# Substitutions in a minibinder against a Microbacterium DUF427 protein

The binder covers a surface of the Microbacterium DUF427 domain-containing protein where a short helix, neighbouring strands and loops form a largely hydrophobic patch rimmed by acidic residues.

Target sequence: MQAVFEGTVIANADDADVVVVEGDRYFPPTSITEGVLQAGSTSDSPSGQGERQSYAIRVGEQDHEDLAWAHLHPSAEAVERAGVDFSGYVAFAPAVTVREGVVPQEGALP

Starting 80-residue binder: SIYDFSSSSSPEERASGRILADLLVAQAEHLVYVDGSLAQIRRFMRRLRRMRERARFPARRQVAERILELIERLLREAMQ

Computed backbone of the complex, before any changes:
Amino acid sequence: MQAVFEGTVIANADDADVVVVEGDRYFPPTSITEGVLQAGSTSDSPSGQGERQSYAIRVGEQDHEDLAWAHLHPSAEAVERAGVDFSGYVAFAPAVTVREGVVPQEGALP
Amino acid sequence: SIYDFSSSSSPEERASGRILADLLVAQAEHLVYVDGSLAQIRRFMRRLRRMRERARFPARRQVAERILELIERLLREAMQ
Repeated sequence: MQAVFEGTVIANADDADVVVVEGDRYFPPTSITEGVLQAGSTSDSPSGQGERQSYAIRVGEQDHEDLAWAHLHPSAEAVERAGVDFSGYVAFAPAVTVREGVVPQEGALP
Repeated sequence: SIYDFSSSSSPEERASGRILADLLVAQAEHLVYVDGSLAQIRRFMRRLRRMRERARFPARRQVAERILELIERLLREAMQ
């Protein structure tokens, strides 16, 4: 499963490693492309899954505000509903395209 | 020294590395103390070793090393 923003793959994980919570796909932090996550201008905010950290996404030397978030300490209720602990996993805003499967050709560079 | 990436990393690489470290600390602590099976912990460690080997940014490699060391310490503490 891949997250793509403006033609750049920003996350790439096996479909089985991605957790769906309330319709959002949460990627393992190890699957995030190097340098993509940057500090955003938004502080922690409440959510139905617990407190939410928002991040900017860096693509093409530009930071795009509030396109990613994570829950470092999701609520026990949210973990129970999801059936999986998604602490530290990263979800993306609708402007980020999420597509299923891993495309082998996208690693064309060495 | 909280994060000494300056000798080999740009400000953007250091900032991204700090965020990744925070996310991985949260995942590591949860796997060891709350919900992780030994199989899940081993899979997480394998992902970290692969990240270390493939990282192009020194900050990302250093994060992988530090989280692997953290997991070993947490496991030792949990077995007491």

Binder helix 1 lies across target Pro29, Leu37 and Tyr55 and reaches Asp85. Helix 2 meets target Asp17 and Thr30, while the following loop and helix 3 meet Glu34. All structures and effects on binding described here are computed, not measured. Each round is compared with the template, the best design up to that point.

## Round 1: p.Ser16Phe/p.Phe57Asn

Under this variant, interaction with the target is predicted to be essentially unaffected. In helix 1, Phe16 trades serine's hydrogen bond to the target Leu37 backbone for wider packing. In the loop, Asn57 hydrogen-bonds to target Glu34, but the loop's backbone bonds to that residue disappear. Gains and losses may cancel, and the template stands.

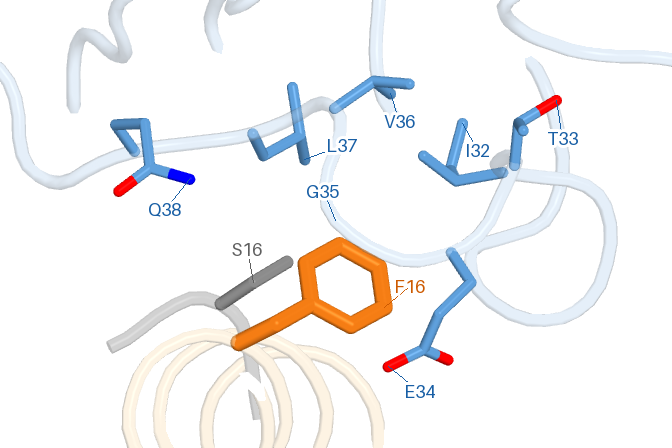
Binder p.Ser16Phe beside target Ile32 to Gln38, with the old side chain gray, the new one orange and target residues blue. Dashes in these pictures mark polar contacts in a single prediction; some don't hold up in repeat predictions, and the text doesn't count them.

## Round 2: p.Leu20Trp/p.Leu23Tyr/p.Leu24Ile

Following these substitutions, the binder is expected to bind far less tightly. All three helix 1 leucines rest against target Pro29 in the template, whereas the variant cannot be placed reliably on the target. Aromatic bulk may crowd this patch, although no single substitution can be blamed. The leucines stay.

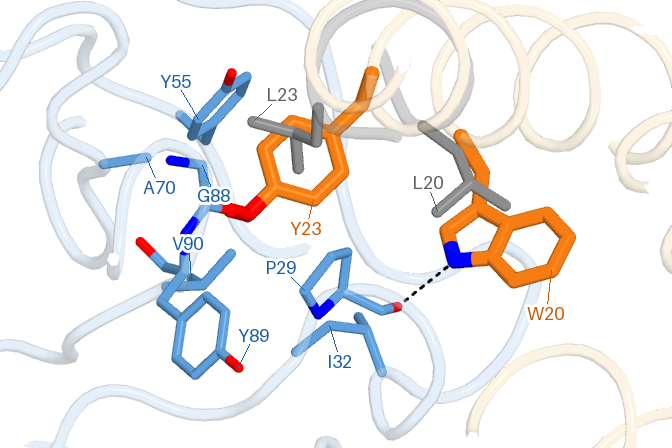
Binder p.Leu23Tyr and p.Leu20Trp with target Pro29, Ile32, Tyr55 and Gly88.

## Round 3: p.Leu20Ile/p.Arg47Gln

The modelled complex suggests that this pair tightens binding. Binder residue 20 shifts from target Pro29 to Ile32. In helix 2, Gln47 replaces arginine's salt bridge to target Asp17 with a hydrogen bond and touches Pro28 as well as Thr30. Binder Arg50 gains a salt bridge to target Asp14, and binder His30 a hydrogen bond to target Ser87. The two contributions cannot be separated, and both substitutions enter the template.

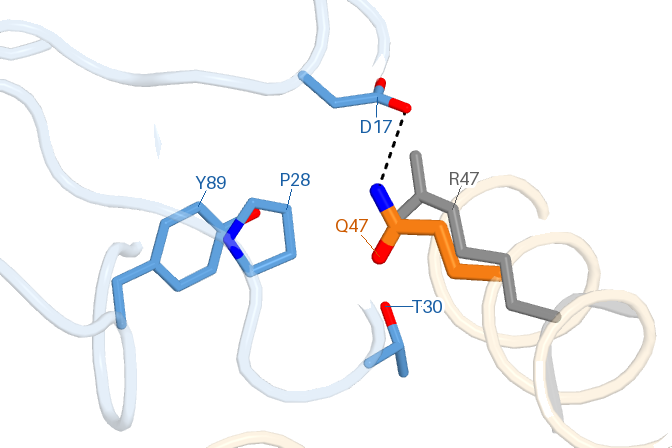
Binder p.Arg47Gln with target Asp17, Pro28, Thr30 and Tyr89.

## Round 4: p.Leu24Tyr/p.Asp35Ala

For this pair, predicted binding deteriorates sharply relative to the template. Tyr24 lies against target Pro29 and Thr30 and bonds to the Pro29 backbone, while Ala35 removes a negative charge near target Asp85. However, hydrogen bonds to target Ser87, Asp17 and Glu34 are lost, perhaps because the larger ring displaces the binder. Neither substitution is kept.

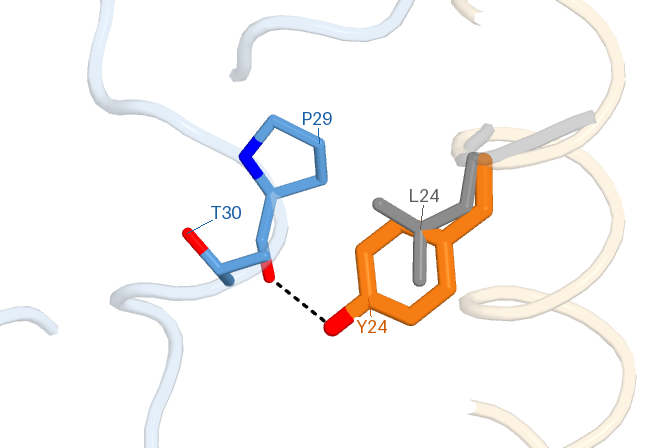
Binder p.Leu24Tyr with target Pro29 and Thr30.

## Round 5: p.His30Arg/p.Arg54Asn

With these substitutions, the computed interaction is about as favourable as before. In helix 1, Arg30 exchanges histidine's hydrogen bonds to target His73 and Ser87 for a salt bridge to Asp85. Binder residue 54 only grazes target Glu34 in either form, and binder Arg50 loses its bridge to target Asp14. The trade appears even, and the template is retained.

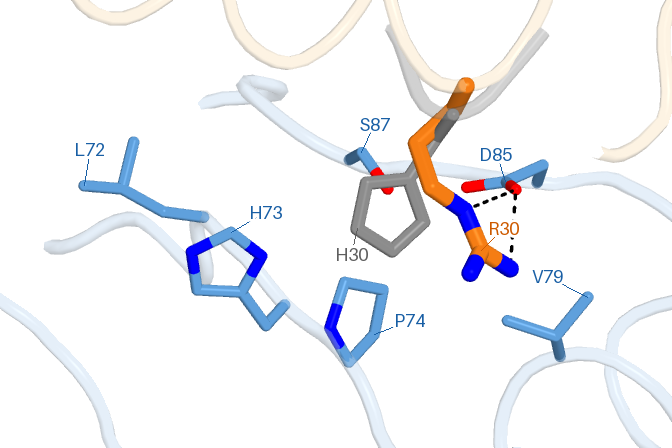
Binder p.His30Arg with target His73, Asp85 and Ser87.

## Round 6: p.Gln47Asn/p.Arg56Glu

Following this pair, the binder is predicted to bind about as tightly as the template, which stays. The shorter Asn47 still bonds to target Asp17 but no longer reaches Pro28. Glu56 brings a like charge close to target Glu34 yet preserves the hydrogen bond to it, which comes from the binder's backbone.

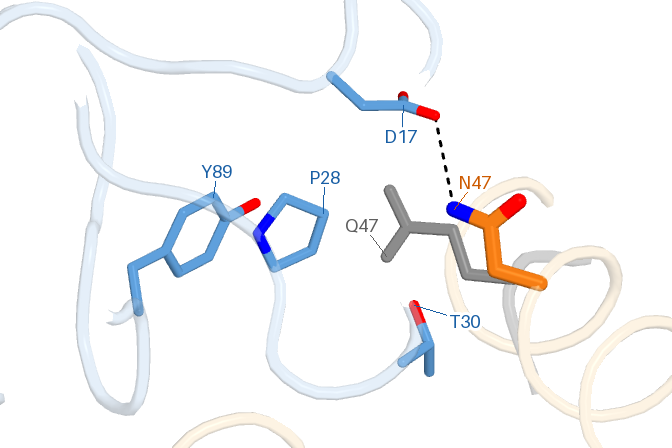
Binder p.Gln47Asn with target Asp17, Pro28, Thr30 and Tyr89.

## Round 7: p.Arg60Ile

The modelled complex suggests that p.Arg60Ile loosens binding. From helix 3, Arg60 hydrogen-bonds to the backbone of target Thr30 and Ile32. Isoleucine preserves packing against target Glu34, but its side chain cannot donate hydrogen bonds, which probably explains the decline. Binder Glu12 and Ser16 also lose contacts. Arginine is kept.

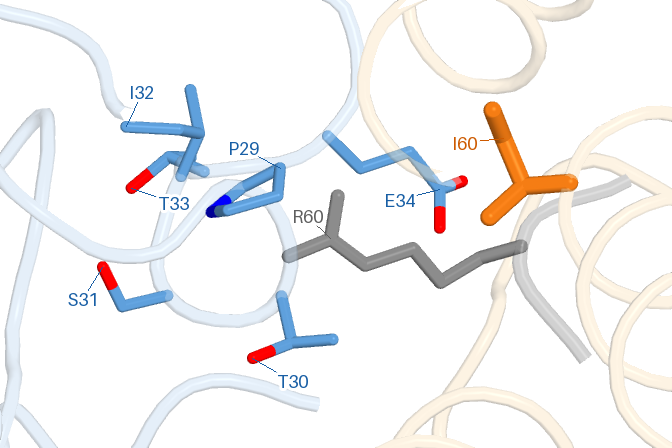
Binder p.Arg60Ile with target Thr30, Ile32 and Glu34.

## Round 8: p.Glu12Gln

For p.Glu12Gln, predicted binding persists essentially unchanged. Either residue, early in helix 1, bonds through its backbone to target Gln38 and leans on target Arg58. The negative charge therefore seems dispensable, and the template stays as it is.

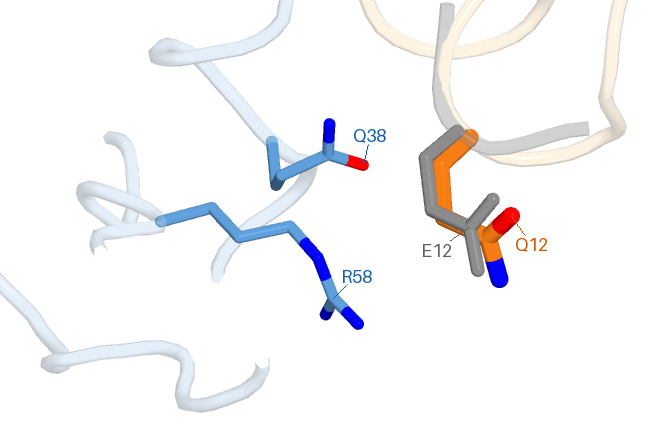
Binder p.Glu12Gln with target Gln38 and Arg58.

## Round 9: p.Asp35Val

Under the p.Asp35Val variant, interaction is expected to be largely unaffected. Valine replaces a like-charge approach to target Asp85 with packing, and binder Leu31 and Gln40 also engage that residue, but hydrogen bonds to target Ser87 and Asp17 lapse. Valine is not adopted. Its tolerance points to Tyr24 as the likelier liability in round 4.

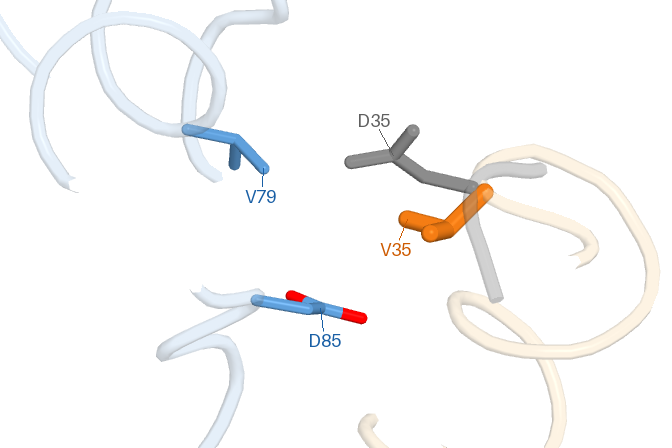
Binder p.Asp35Val with target Val79 and Asp85.

## Round 10: p.Arg56Gln/p.Phe57Ser/p.Arg60Ile

Following these substitutions, the binder is predicted to bind less tightly. Gln56 and Ser57 maintain the loop's backbone bonds to target Glu34, and serine adds a side-chain bond. Ile60 again forfeits the bonds to target Thr30 and Ile32, which, given round 7, could account for the result. None is carried forward.

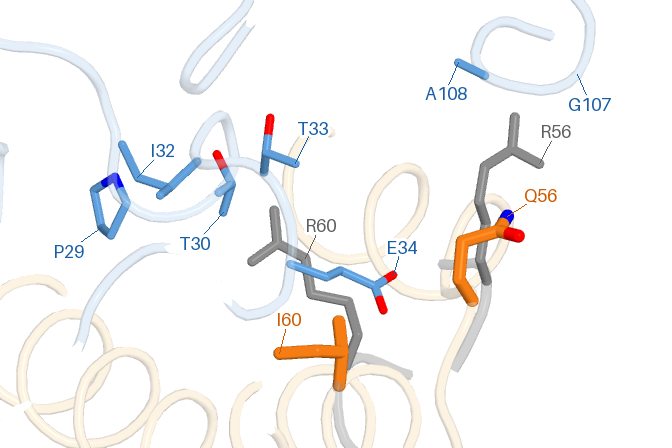
Binder p.Arg60Ile and p.Arg56Gln with target Thr30, Ile32 and Glu34.

## Round 11: p.Gln27Ala/p.Leu48Lys/p.Phe57Leu

Modelling suggests that this combination greatly loosens binding. Ala27 in helix 1 loses glutamine's packing against target Tyr89, Lys48 in helix 2 gives up leucine's contact with target Thr30, and Leu57 lets go of target Glu34, as do binder Arg56 and Arg60. With several regions disturbed together, the cause cannot be narrowed further. The template stands.

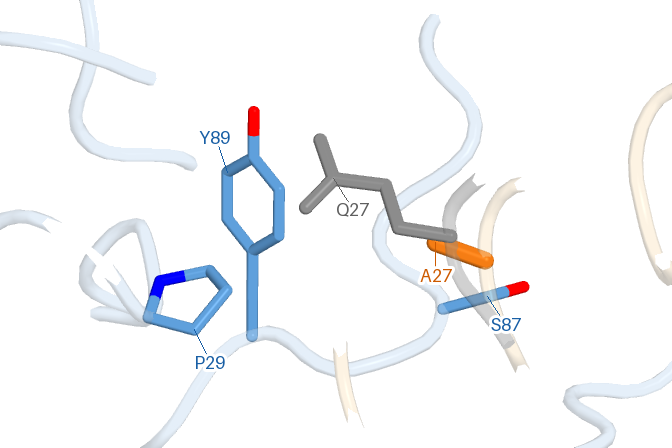
Binder p.Gln27Ala with target Pro29, Ser87 and Tyr89.

## Round 12: p.Ile20Val/p.Ala55Arg

For this pair, computed binding remains about level with the template. The smaller Val20 contacts target Pro29 instead of Ile32, and loop residue 55 merely brushes the target before and after. Helix 1 gains some contacts and sheds others, apparently to little net effect. Neither substitution is adopted.

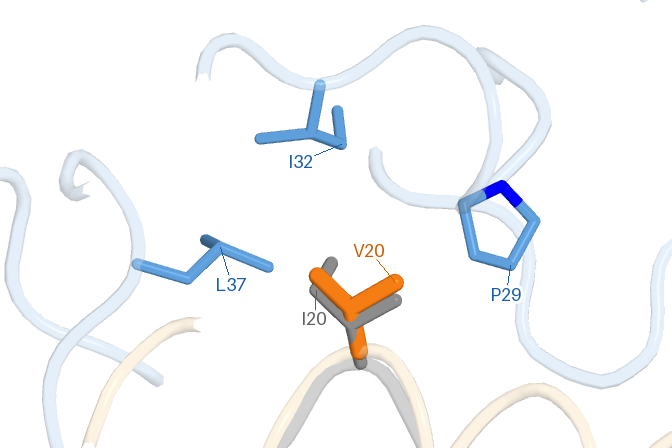
Binder p.Ile20Val with target Pro29, Ile32 and Leu37.

## Round 13: p.Glu12Ser/p.Ile19Val/p.Leu23Met

Under this variant, interaction is predicted to be disfavoured. Along helix 1, Ser12 adds hydrogen bonds to target Gln38 and Arg58, Val19 adds contact with target Ala39, and Met23 spreads onto target Leu37, Tyr55, Leu72 and Val90. Binder Gln47 loses its bond to target Asp17, but that is tolerated in round 9, so the contacts do not explain the decline. The template is retained.

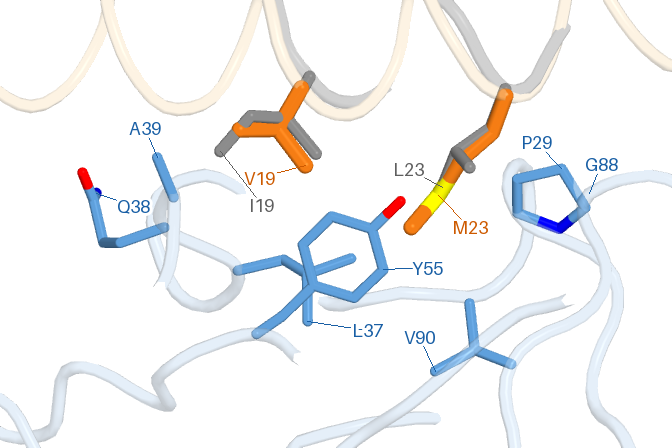
Binder p.Leu23Met and p.Ile19Val with target Pro29, Leu37, Ala39, Tyr55 and Val90.

## Round 14: p.His30Arg/p.Arg56Gln

Following this pair, the binder is expected to hold the target about as tightly as before. Arg30 bridges to target Asp85 and this time keeps the bond to Ser87, though not to His73. Gln56 preserves the backbone bond to target Glu34. The new salt bridge again brings no evident advantage, and the template stays.

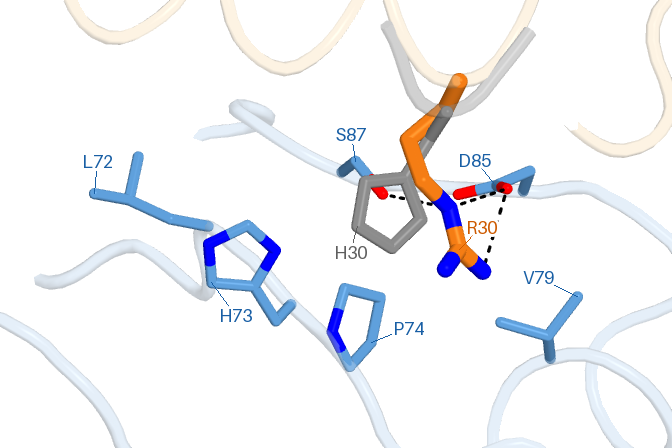
Binder p.His30Arg beside target His73, Asp85 and Ser87.

## Round 15: p.Arg56Lys

The modelled complex suggests that p.Arg56Lys does not appreciably change binding. Lysine makes the same backbone bond to target Glu34 as arginine, glutamate and glutamine, so the side chain here appears to matter little. Arg56 remains.

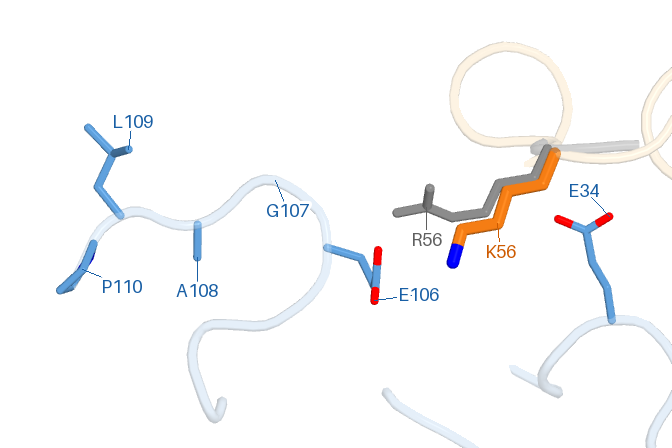
Binder p.Arg56Lys with target Glu34 and Glu106 to Pro110.

## Round 16: p.Phe57Arg

For p.Phe57Arg, predicted binding improves relative to the template. Arginine lies against target Glu34 as phenylalanine does, but forms a salt bridge in place of the backbone bond. Binder Arg43 and Arg46 also engage target Ala16 and Asp17, respectively, while binder His30 loses its bond to target Ser87. Charge complementarity plausibly underlies the gain, and Arg57 joins the template.

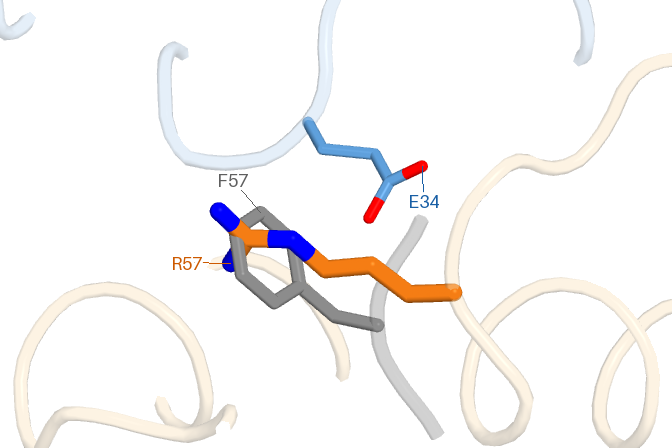
Binder p.Phe57Arg with target Glu34.

## Round 17: p.Asp4Ser/p.Gln47Arg/p.Ile71Val

Under this variant, the computed interaction is less favourable. Arg47 restores its salt bridge to target Asp17, but binder Arg43 loses its links to target Ala16 and Asp17, suggesting that the arginines compete. Binder residues 4 and 71 make no lasting target contact in either form, although indirect effects remain possible. None of the substitutions is kept.

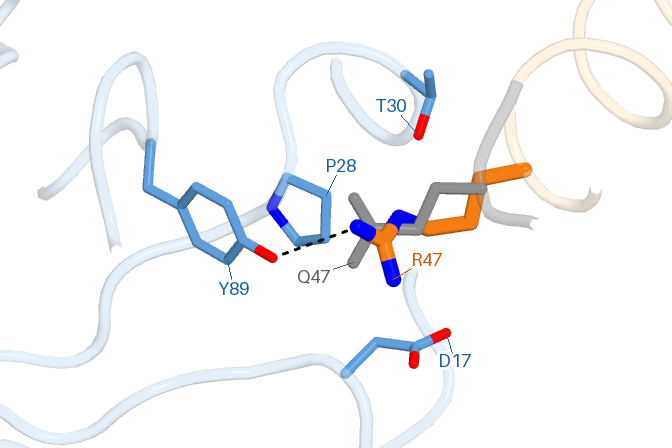
Binder p.Gln47Arg with target Asp17, Pro28, Thr30 and Tyr89.

## Round 18: p.His30Arg/p.Val34Glu/p.Gln40Asn

Following these substitutions, the binder is predicted to bind more tightly. Arg30 turns a hydrogen bond to target Asp85 into a salt bridge, while binder Glu34 and Asn40 have no persistent target contact. Binder Asp35 no longer sits near target Asp85, and helix 1 packs more broadly. Since Arg30 brings no gain in rounds 5 and 14, the benefit may depend on its companions or on the newer template. All three are kept.

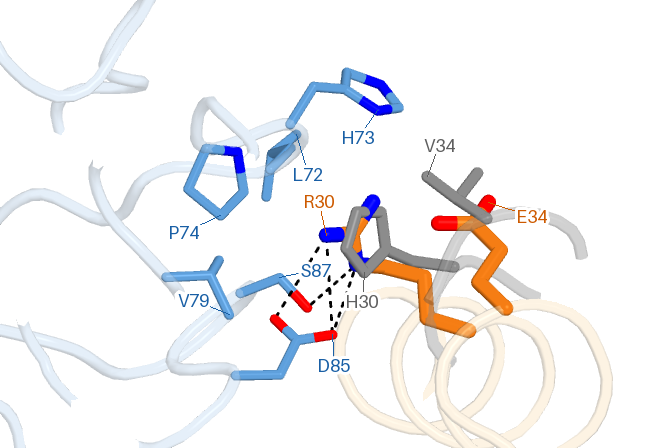
Binder p.His30Arg and p.Val34Glu with target His73, Asp85 and Ser87.

## Final design: p.Leu20Ile/p.His30Arg/p.Val34Glu/p.Gln40Asn/p.Arg47Gln/p.Phe57Arg

The round 18 design is the best overall. It is predicted to bind far better than the starting binder, and its interface is modelled with confidence.

Final sequence: SIYDFSSSSSPEERASGRIIADLLVAQAERLVYEDGSLANIRRFMRQLRRMRERARRPARRQVAERILELIERLLREAMQ

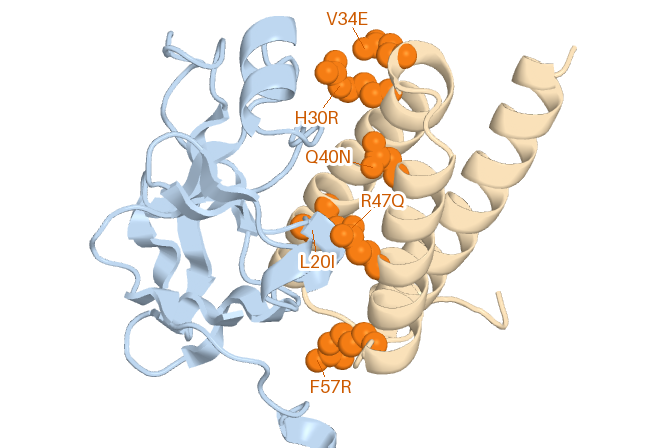
The whole final complex, with the target pale blue, the binder pale orange and side chains that differ from the start as orange spheres.

## What the target wants from a binder

The predictions favour aliphatic side chains at the centre: binder Ile19, Ile20, Leu23 and Leu24 over target Pro29, Ile32, Leu37 and Tyr55, with binder Leu48 and Met51 against target Thr30. Alongside them, binder Gln27 rests on target Tyr89.

At the rim, they favour well-placed hydrogen-bond donors. Single substitutions support arginine at binder position 60, which bonds to the target backbone, and at 57, beside target Glu34, although the final model shows Arg57 making a backbone bond rather than a salt bridge. Evidence from combinations supports a neutral amide at 47, facing target Asp17, and, in one setting only, arginine at 30, facing target Asp85. Binder positions 12 and 56 bond through their backbones and appear more permissive.

The predictions argue against removing Arg60, and against the combinations that put large aromatics at binder positions 20, 23 or 24, restore Arg47, or strip the packing at 27, 48 and 57. Added contacts or salt bridges do not by themselves ensure tighter predicted binding.